Q: The target is a prevent-host-death protein from a Planctomycetota bacterium, possibly just one domain of it, and the binder is an antibody Fv.

Target sequence: MIQIVLNDEQAKTVASSLKPVQVRDGKGNVLGYIAPLWTEEDIAEARRRLASDQPRYTTAQVLEYLRSLEKK

Starting design: VH: EVQLVESGGGLVQPGGSLRLSCAASGFTYLIAFIHWVRQAPGKGLEWVASIIHGVGVPYYADSVKGRFTISADTSKNTAYLQMNSLRAEDTAVYYCARLDIYSESEQGLEYWGQGTLVTVSS VL: DIQMTQSPSSLSASVGDRVTITCRASQSIGNYLAWYQQKPGKAPKLLIYSASSLQSGVPSRFSGSRSGTDFTLTISSLQPEDFATYYCQQSYDLLWTFGQGTKVEIK

Backbone model:
């Protein structure tokens, strides 16, 4: 397995985005895209479920649900 | 360096409105609970409202339901508390606090702002 | 609505004393309880999470425990910097609640 380890600022950019993050080299050439950890579609579904008239969830249940949606 | 900064406090007459902001910086993940917790002069802490940042689902204490609206702008990493129909008992320092989705503190509030004062007085 | 009943409301103690503060939940909340320290003019500081886990950077003289719905914060040997107000807080449900607070004053 070949990996690249991002620095803290780069990791924040990737982890806080709902859209693909474009990767470029130092010359500006596009090398690819990093998919977001949570997609807009999954977030929209989470919003609908958590806002529904369902029985109240605990804080732990909400966090576990949102963690389960992470794309890895 | 992680930071939460509240703003928008001030003096307002009963029945008036204010909008508070909680700007977050330095946090890795988009998804977090953002909470507003207030403290009246000489009194204890009172949870007011929360929102799941990134998702947009709000929760309210009974004491403010219908008068306060919490919202968020994910592009600005900022949560807002719109306070309408303000009463004298809403006079307090308002803190924002953040619980990250992967927090090790298991729903303990590790990160707090310094607070913004709201005074509701004739 | 989960009520958190904290006692005592205040206490006076000397440096070196063992201090115990209690908090009782109106229903089962598991270990979803945190303890905070607050000094005048400052935001609260997380001390204990999950009832008994010590937050990073908090001195080991602070400890927490649970027995059913009763929770205890203990300061084993009170230091000058520990004079503050302490709050418990439940995070079990989505409508979070704090105890009323305990002011620890110098004797």

How does this design sit on the target?

A: Everything said here about structure and binding comes from computed models, not measurements. Binder residues carry H: for heavy chain or L: for light, numbered sequentially along each chain; target residues have no prefix.

CDR-H1 lies against S16, L18, L37, W38 and I43, while CDR-H2 meets A46, R47, L50 and L66. H:F33 and CDR-H3 cover the helix running from T59 to R67, with H:Y102 reaching E70. The light chain gathers around that helix's start, hydrogen bonding to T59.

Q: What does H:I31->V + L:Y32->F + L:S91->A do?

A: Predicted binding is reduced, so the starting design remains the current lead. The shorter H:V31 keeps W38 but exchanges I43 for L66, and H:Y102 loses W38. L:F32 still rests on A60, while L:A91 lacks the backbone hydrogen bond to T59. Any of these losses could contribute.

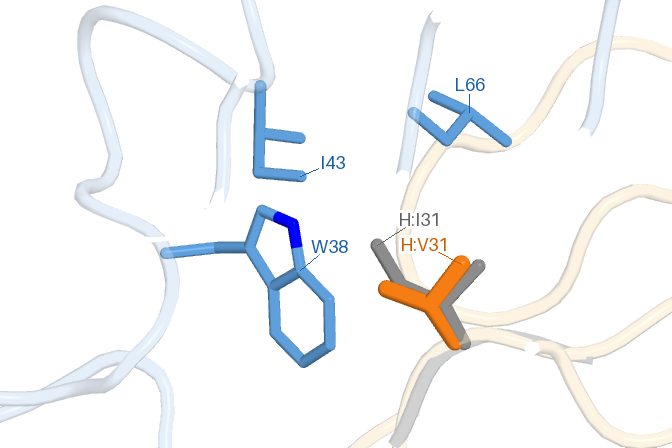
H:I31->V is shown with target W38, I43 and L66, the old side chain gray, the new one orange and target residues blue. These views use one predicted model apiece and draw its polar contacts as dashes; the text follows the consensus of the predictions, so the two can differ.

Q: And H:G26->E + H:F27->E + H:I101->Y?

A: This variant is expected to hurt binding and is dropped. H:E26 forms a salt bridge with K12, which H:E27 only grazes, and H:Y101 adds contacts with L63 and E70. However, H:Y29 loses L37 and W38, and H:Y102 also leaves W38. The additions may not repay that lost hydrophobic packing.

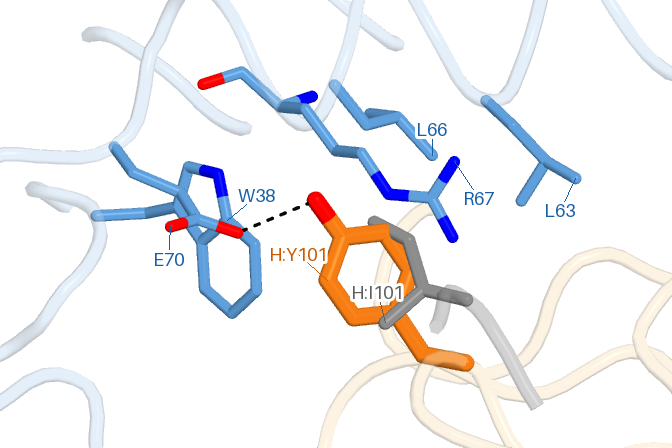
H:I101->Y is shown with target W38, L63, L66, R67 and E70.

Q: What about L:Y92->F alone?

A: Predicted binding is essentially unchanged, and the current lead stays. Either ring lies against T58, and the hydrogen bond to T59 runs between backbones, so the hydroxyl seems dispensable. A salt bridge appears between H:E1 and K12 without evident benefit.

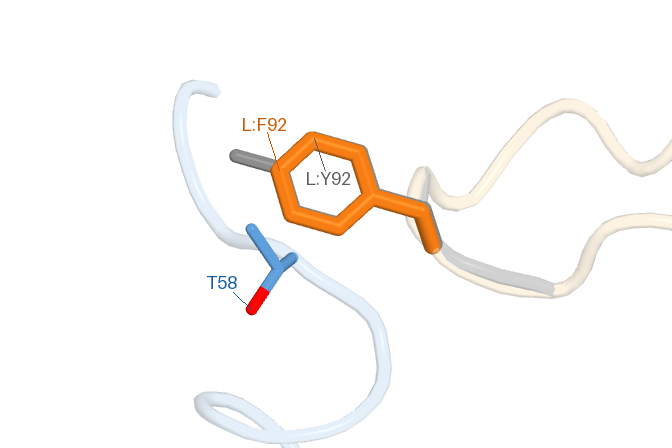
L:Y92->F is shown beside target T58.

Q: How does H:Y102->W fare?

A: It makes little predicted difference and is not kept. Tryptophan still contacts R67 and hydrogen bonds to E70, but no longer packs against W38 or E70. The larger ring apparently offers no advantage.

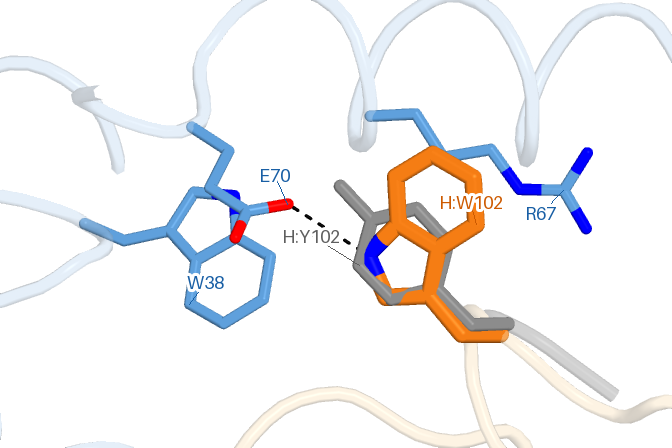
H:Y102->W is shown with target W38, R67 and E70.

Q: What comes of H:T28->Y + L:Y92->F + L:D93->S?

A: Predicted affinity is higher, and this becomes the current lead. Where threonine only brushed the target, H:Y28 lies across A11, K12 and A15; alanines and a lysine's hydrocarbon stem can make a good bed for a ring. Both light-chain positions keep their backbone bonds to T59. H:L30 gains a backbone bond with A15, and L:L95 reaches P55. The tyrosine is a plausible contributor, though this variant does not isolate it.

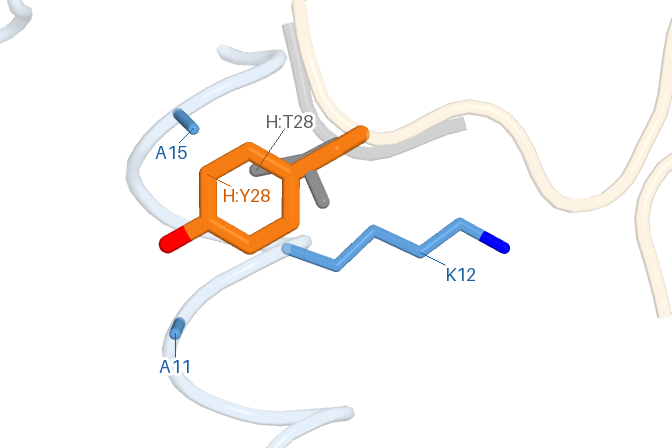
H:T28->Y is shown with target A11, K12 and A15.

Q: What is the effect of H:V55->L?

A: It is predicted to impair binding, so valine stays. Leucine retains A46 and the backbone bond to R47, but trades packing against R47 for I43 and L66. The compact valine probably fits this helix face better.

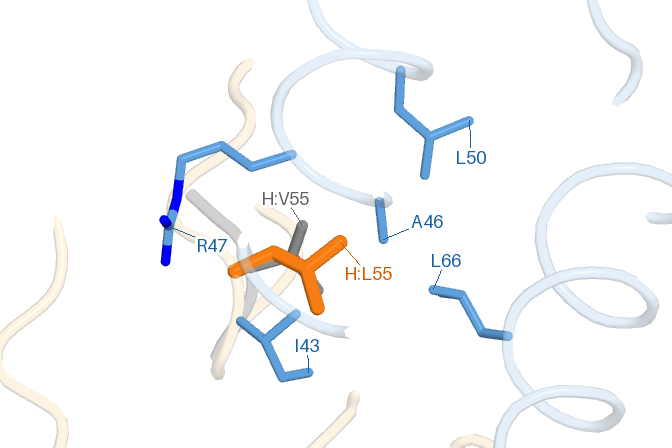
H:V55->L is shown with target I43, A46, R47, L50 and L66.

Q: And H:L30->S?

A: Predicted binding is improved, and serine joins the current lead. It still contacts S16 and L18, but hydrogen bonds to the backbone of S16 in place of the earlier backbone bond with A15. H:Y28 also gains a backbone bond with S16, and framework residue H:T74 meets L18. A small polar side chain seems to let the loop settle against exposed target backbone.

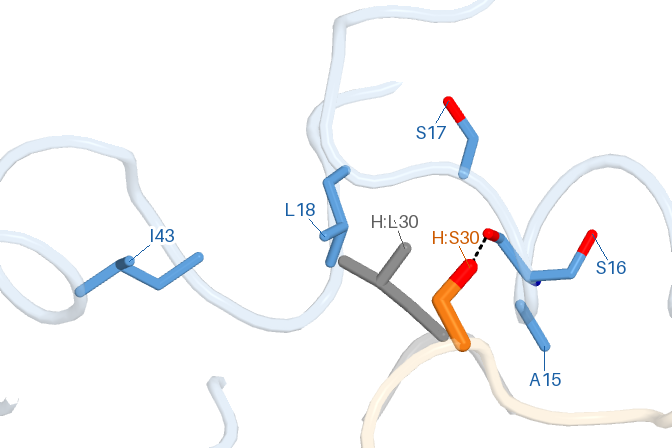
H:L30->S is shown with target A15, S16, S17, L18 and I43.

Q: What happens with H:Q107->V + L:G30->D + L:N31->S?

A: Predicted affinity stays about level, and none of these is adopted here. H:V107 holds T59 but gives up glutamine's contacts with A60 and L63. Neither light-chain position touches the target consistently, before or after.

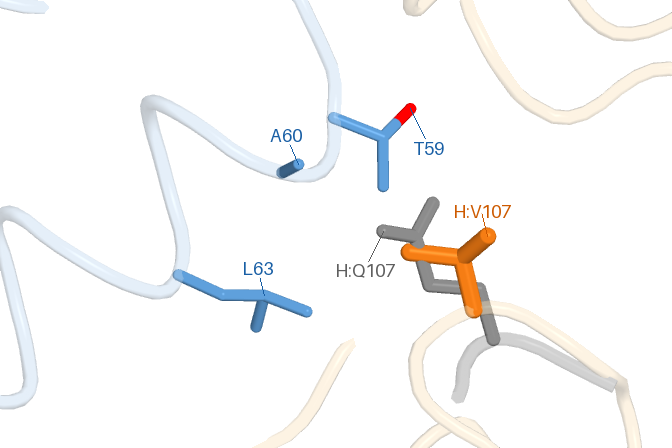
H:Q107->V is shown with target T59, A60 and L63.

Q: How about H:G54->S + H:L99->I + L:L94->M?

A: Predicted affinity is lower, so the current lead stands. H:S54 picks up L18, but H:I99 loses leucine's faint touch on T59 and L63. L:M94 keeps P55, T58, T59 and V62 while losing Y57, and H:Q107 leaves A60. Looser packing around the helix's start may be the cost.

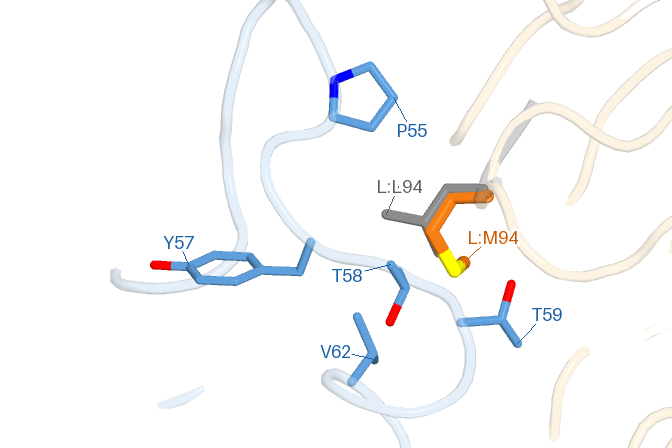
L:L94->M is shown with target P55, Y57, T58, T59 and V62.

Q: What does H:Y29->N + H:F33->Y + L:L95->Y give?

A: Predicted binding is sharply reduced, and the variant is discarded. Tyrosine at H:29 covered A15, L37 and W38, whereas the small, polar asparagine hardly reaches the target. H:Y33 keeps T59, V62 and L63, but L:Y95 loses P55. H:S30 also loses its S16 bond, and H:Y102 its W38 contact. Uncovering the hydrophobic L37 and W38 patch is one likely cause.

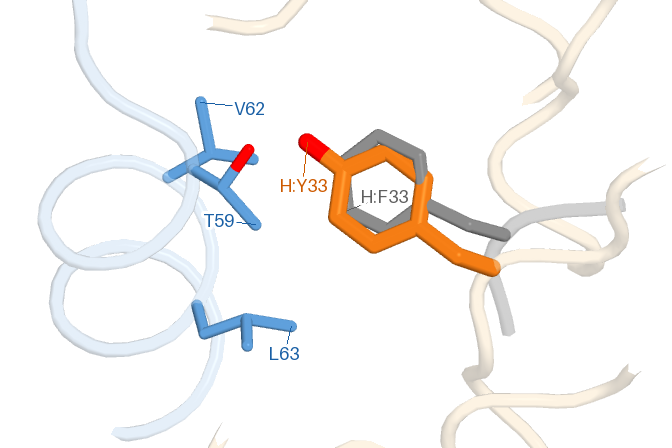
H:F33->Y is shown with target T59, V62 and L63.

Q: And H:Y28->D by itself?

A: It is expected to hurt binding badly, so tyrosine stays. Aspartate makes a salt bridge with K12 but forfeits the packing on A11, K12 and A15 and the backbone bond with S16. H:S30 loses its S16 bond too, and H:F33 slips off T59. An exposed charge pair appears a poor substitute for a ring that seats the loop.

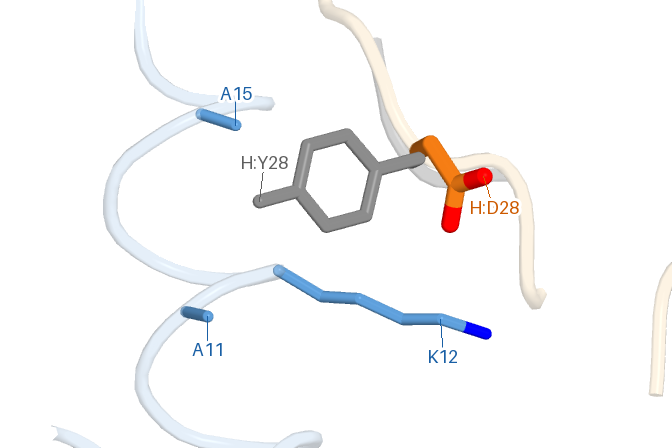
H:Y28->D is shown with target A11, K12 and A15.

Q: How does H:F27->Y + H:Y29->W + L:S93->T compare?

A: It is predicted to impair binding and is set aside. H:Y27 remains marginal, and L:T93 preserves the backbone bond to T59. H:W29 keeps A15 and L37 but misses W38. H:S30 switches its bond from S16 to A15, H:F33 loses T59 and H:Q107 loses A60. The bulkier ring may displace the loop, though the edits cannot be separated.

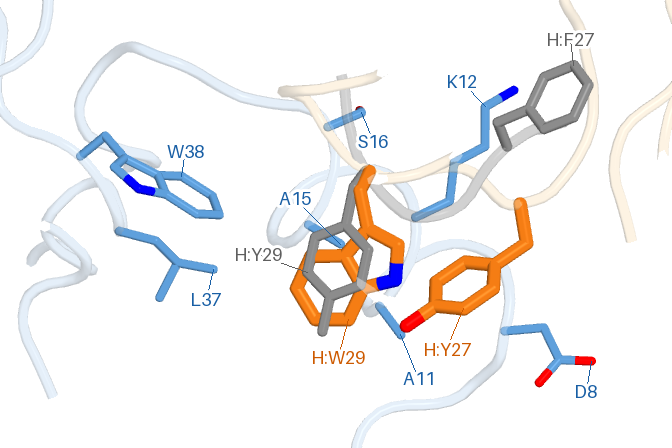
H:Y29->W and H:F27->Y are shown with target D8, A11, K12, A15, S16, L37 and W38.

Q: What about H:I31->Q + H:Y59->W + L:F92->R?

A: Predicted affinity is much lower, and the current lead is retained. Isoleucine touched both L18 and W38; H:Q31 keeps only W38. H:W59 loses P55, while L:R92 maintains the contacts with T58 and T59. Elsewhere H:Y29 loses W38, H:F33 loses T59 and H:I101 stops packing against R67. A polar amide between hydrophobic residues could be part of the trouble.

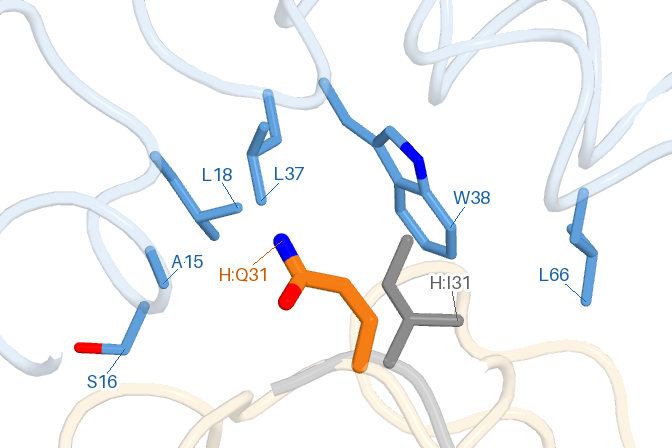
H:I31->Q is shown with target A15, S16, L18, L37, W38 and L66.

Q: What results from H:Y28->R + H:Y29->D + H:I31->T?

A: Predicted binding is greatly reduced, and these edits are left behind. No reliable pose emerges, so the new contacts cannot be described. The old residues together covered A11, K12, A15, L18, L37 and W38, and making all of them charged or polar presumably removes an anchor.

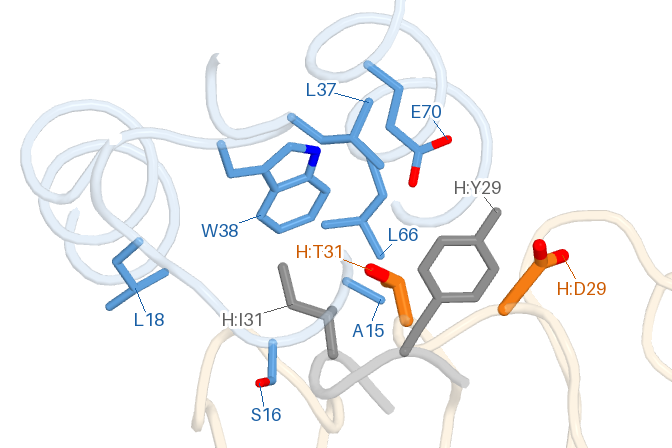
H:I31->T and H:Y29->D are shown with target A15, S16, L18, L37, W38, L66 and E70.

Q: What does H:V55->L do now that the current lead has H:S30?

A: Predicted affinity is lower again, and valine remains. Leucine keeps A46 and the backbone bond to R47, but once more gains L66 while ceasing to pack against R47. H:F33 also loses T59. The repeat supports a preference for the shorter side chain.

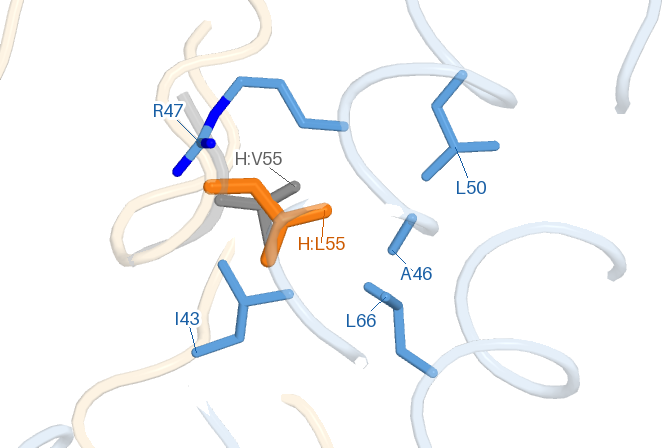
H:V55->L is shown with target I43, A46, R47, L50 and L66.

Q: And H:Q107->V + H:L109->F + L:N31->S?

A: This is expected to help binding and becomes the current lead. H:V107 contacts T59 and A60 but gives up L63, which H:L99 now packs against, and L:W96 adds packing on T59. Neither H:F109 nor L:S31 contacts the target steadily. The other two edits appeared earlier alongside L:G30->D with no predicted gain, so H:F109 may help indirectly by shaping CDR-H3, although omitting L:D30 could also matter.

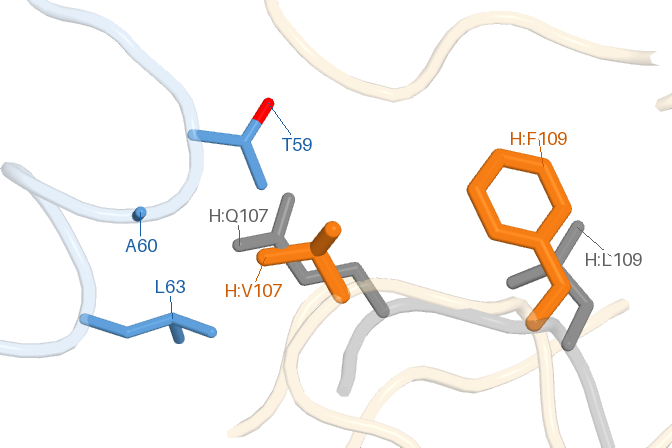
H:Q107->V and H:L109->F are shown with target T59, A60 and L63.

Q: Which design is best overall?

A: The last variant, whose predicted binding is greatly improved over the start and whose interface is modelled with confidence. It carries H:T28->Y + H:L30->S + H:Q107->V + H:L109->F + L:N31->S + L:Y92->F + L:D93->S.

Final design: VH: EVQLVESGGGLVQPGGSLRLSCAASGFYYSIAFIHWVRQAPGKGLEWVASIIHGVGVPYYADSVKGRFTISADTSKNTAYLQMNSLRAEDTAVYYCARLDIYSESEVGFEYWGQGTLVTVSS VL: DIQMTQSPSSLSASVGDRVTITCRASQSIGSYLAWYQQKPGKAPKLLIYSASSLQSGVPSRFSGSRSGTDFTLTISSLQPEDFATYYCQQSFSLLWTFGQGTKVEIK

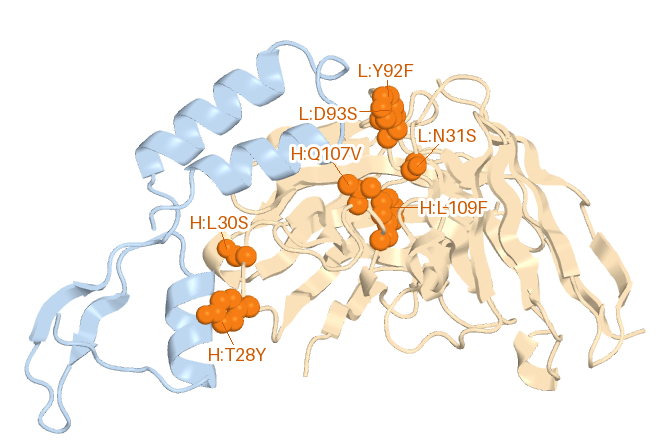
The whole final complex is shown with the target pale blue, the binder pale orange and side chains differing from the start as orange spheres.

Q: What does this target want from a binder?

A: In CDR-H1, the predictions favor tyrosine at H:28 over A11, K12 and A15, and a small serine at H:30 bonding to the S16 backbone. They also appear to favor H:Y29 and H:I31 covering L18, L37 and W38, though those positions change only in combinations. At H:55, valine against A46 and R47 is preferred to leucine.

The helix from T59 to R67 is held by hydrophobic side chains, including H:F33, H:L99, H:I101 and H:V107, with an aromatic hydrogen-bond donor at H:102 reaching E70. CDR-L3 supplies backbone bonds to T59 from L:92 and L:93, a further bond from L:W96, and leucine packing from L:94.

The predictions argue against charged or polar replacements at H:28, H:29 and H:31, against trading packing for a salt bridge to K12, and against assuming that a larger side chain will fit better.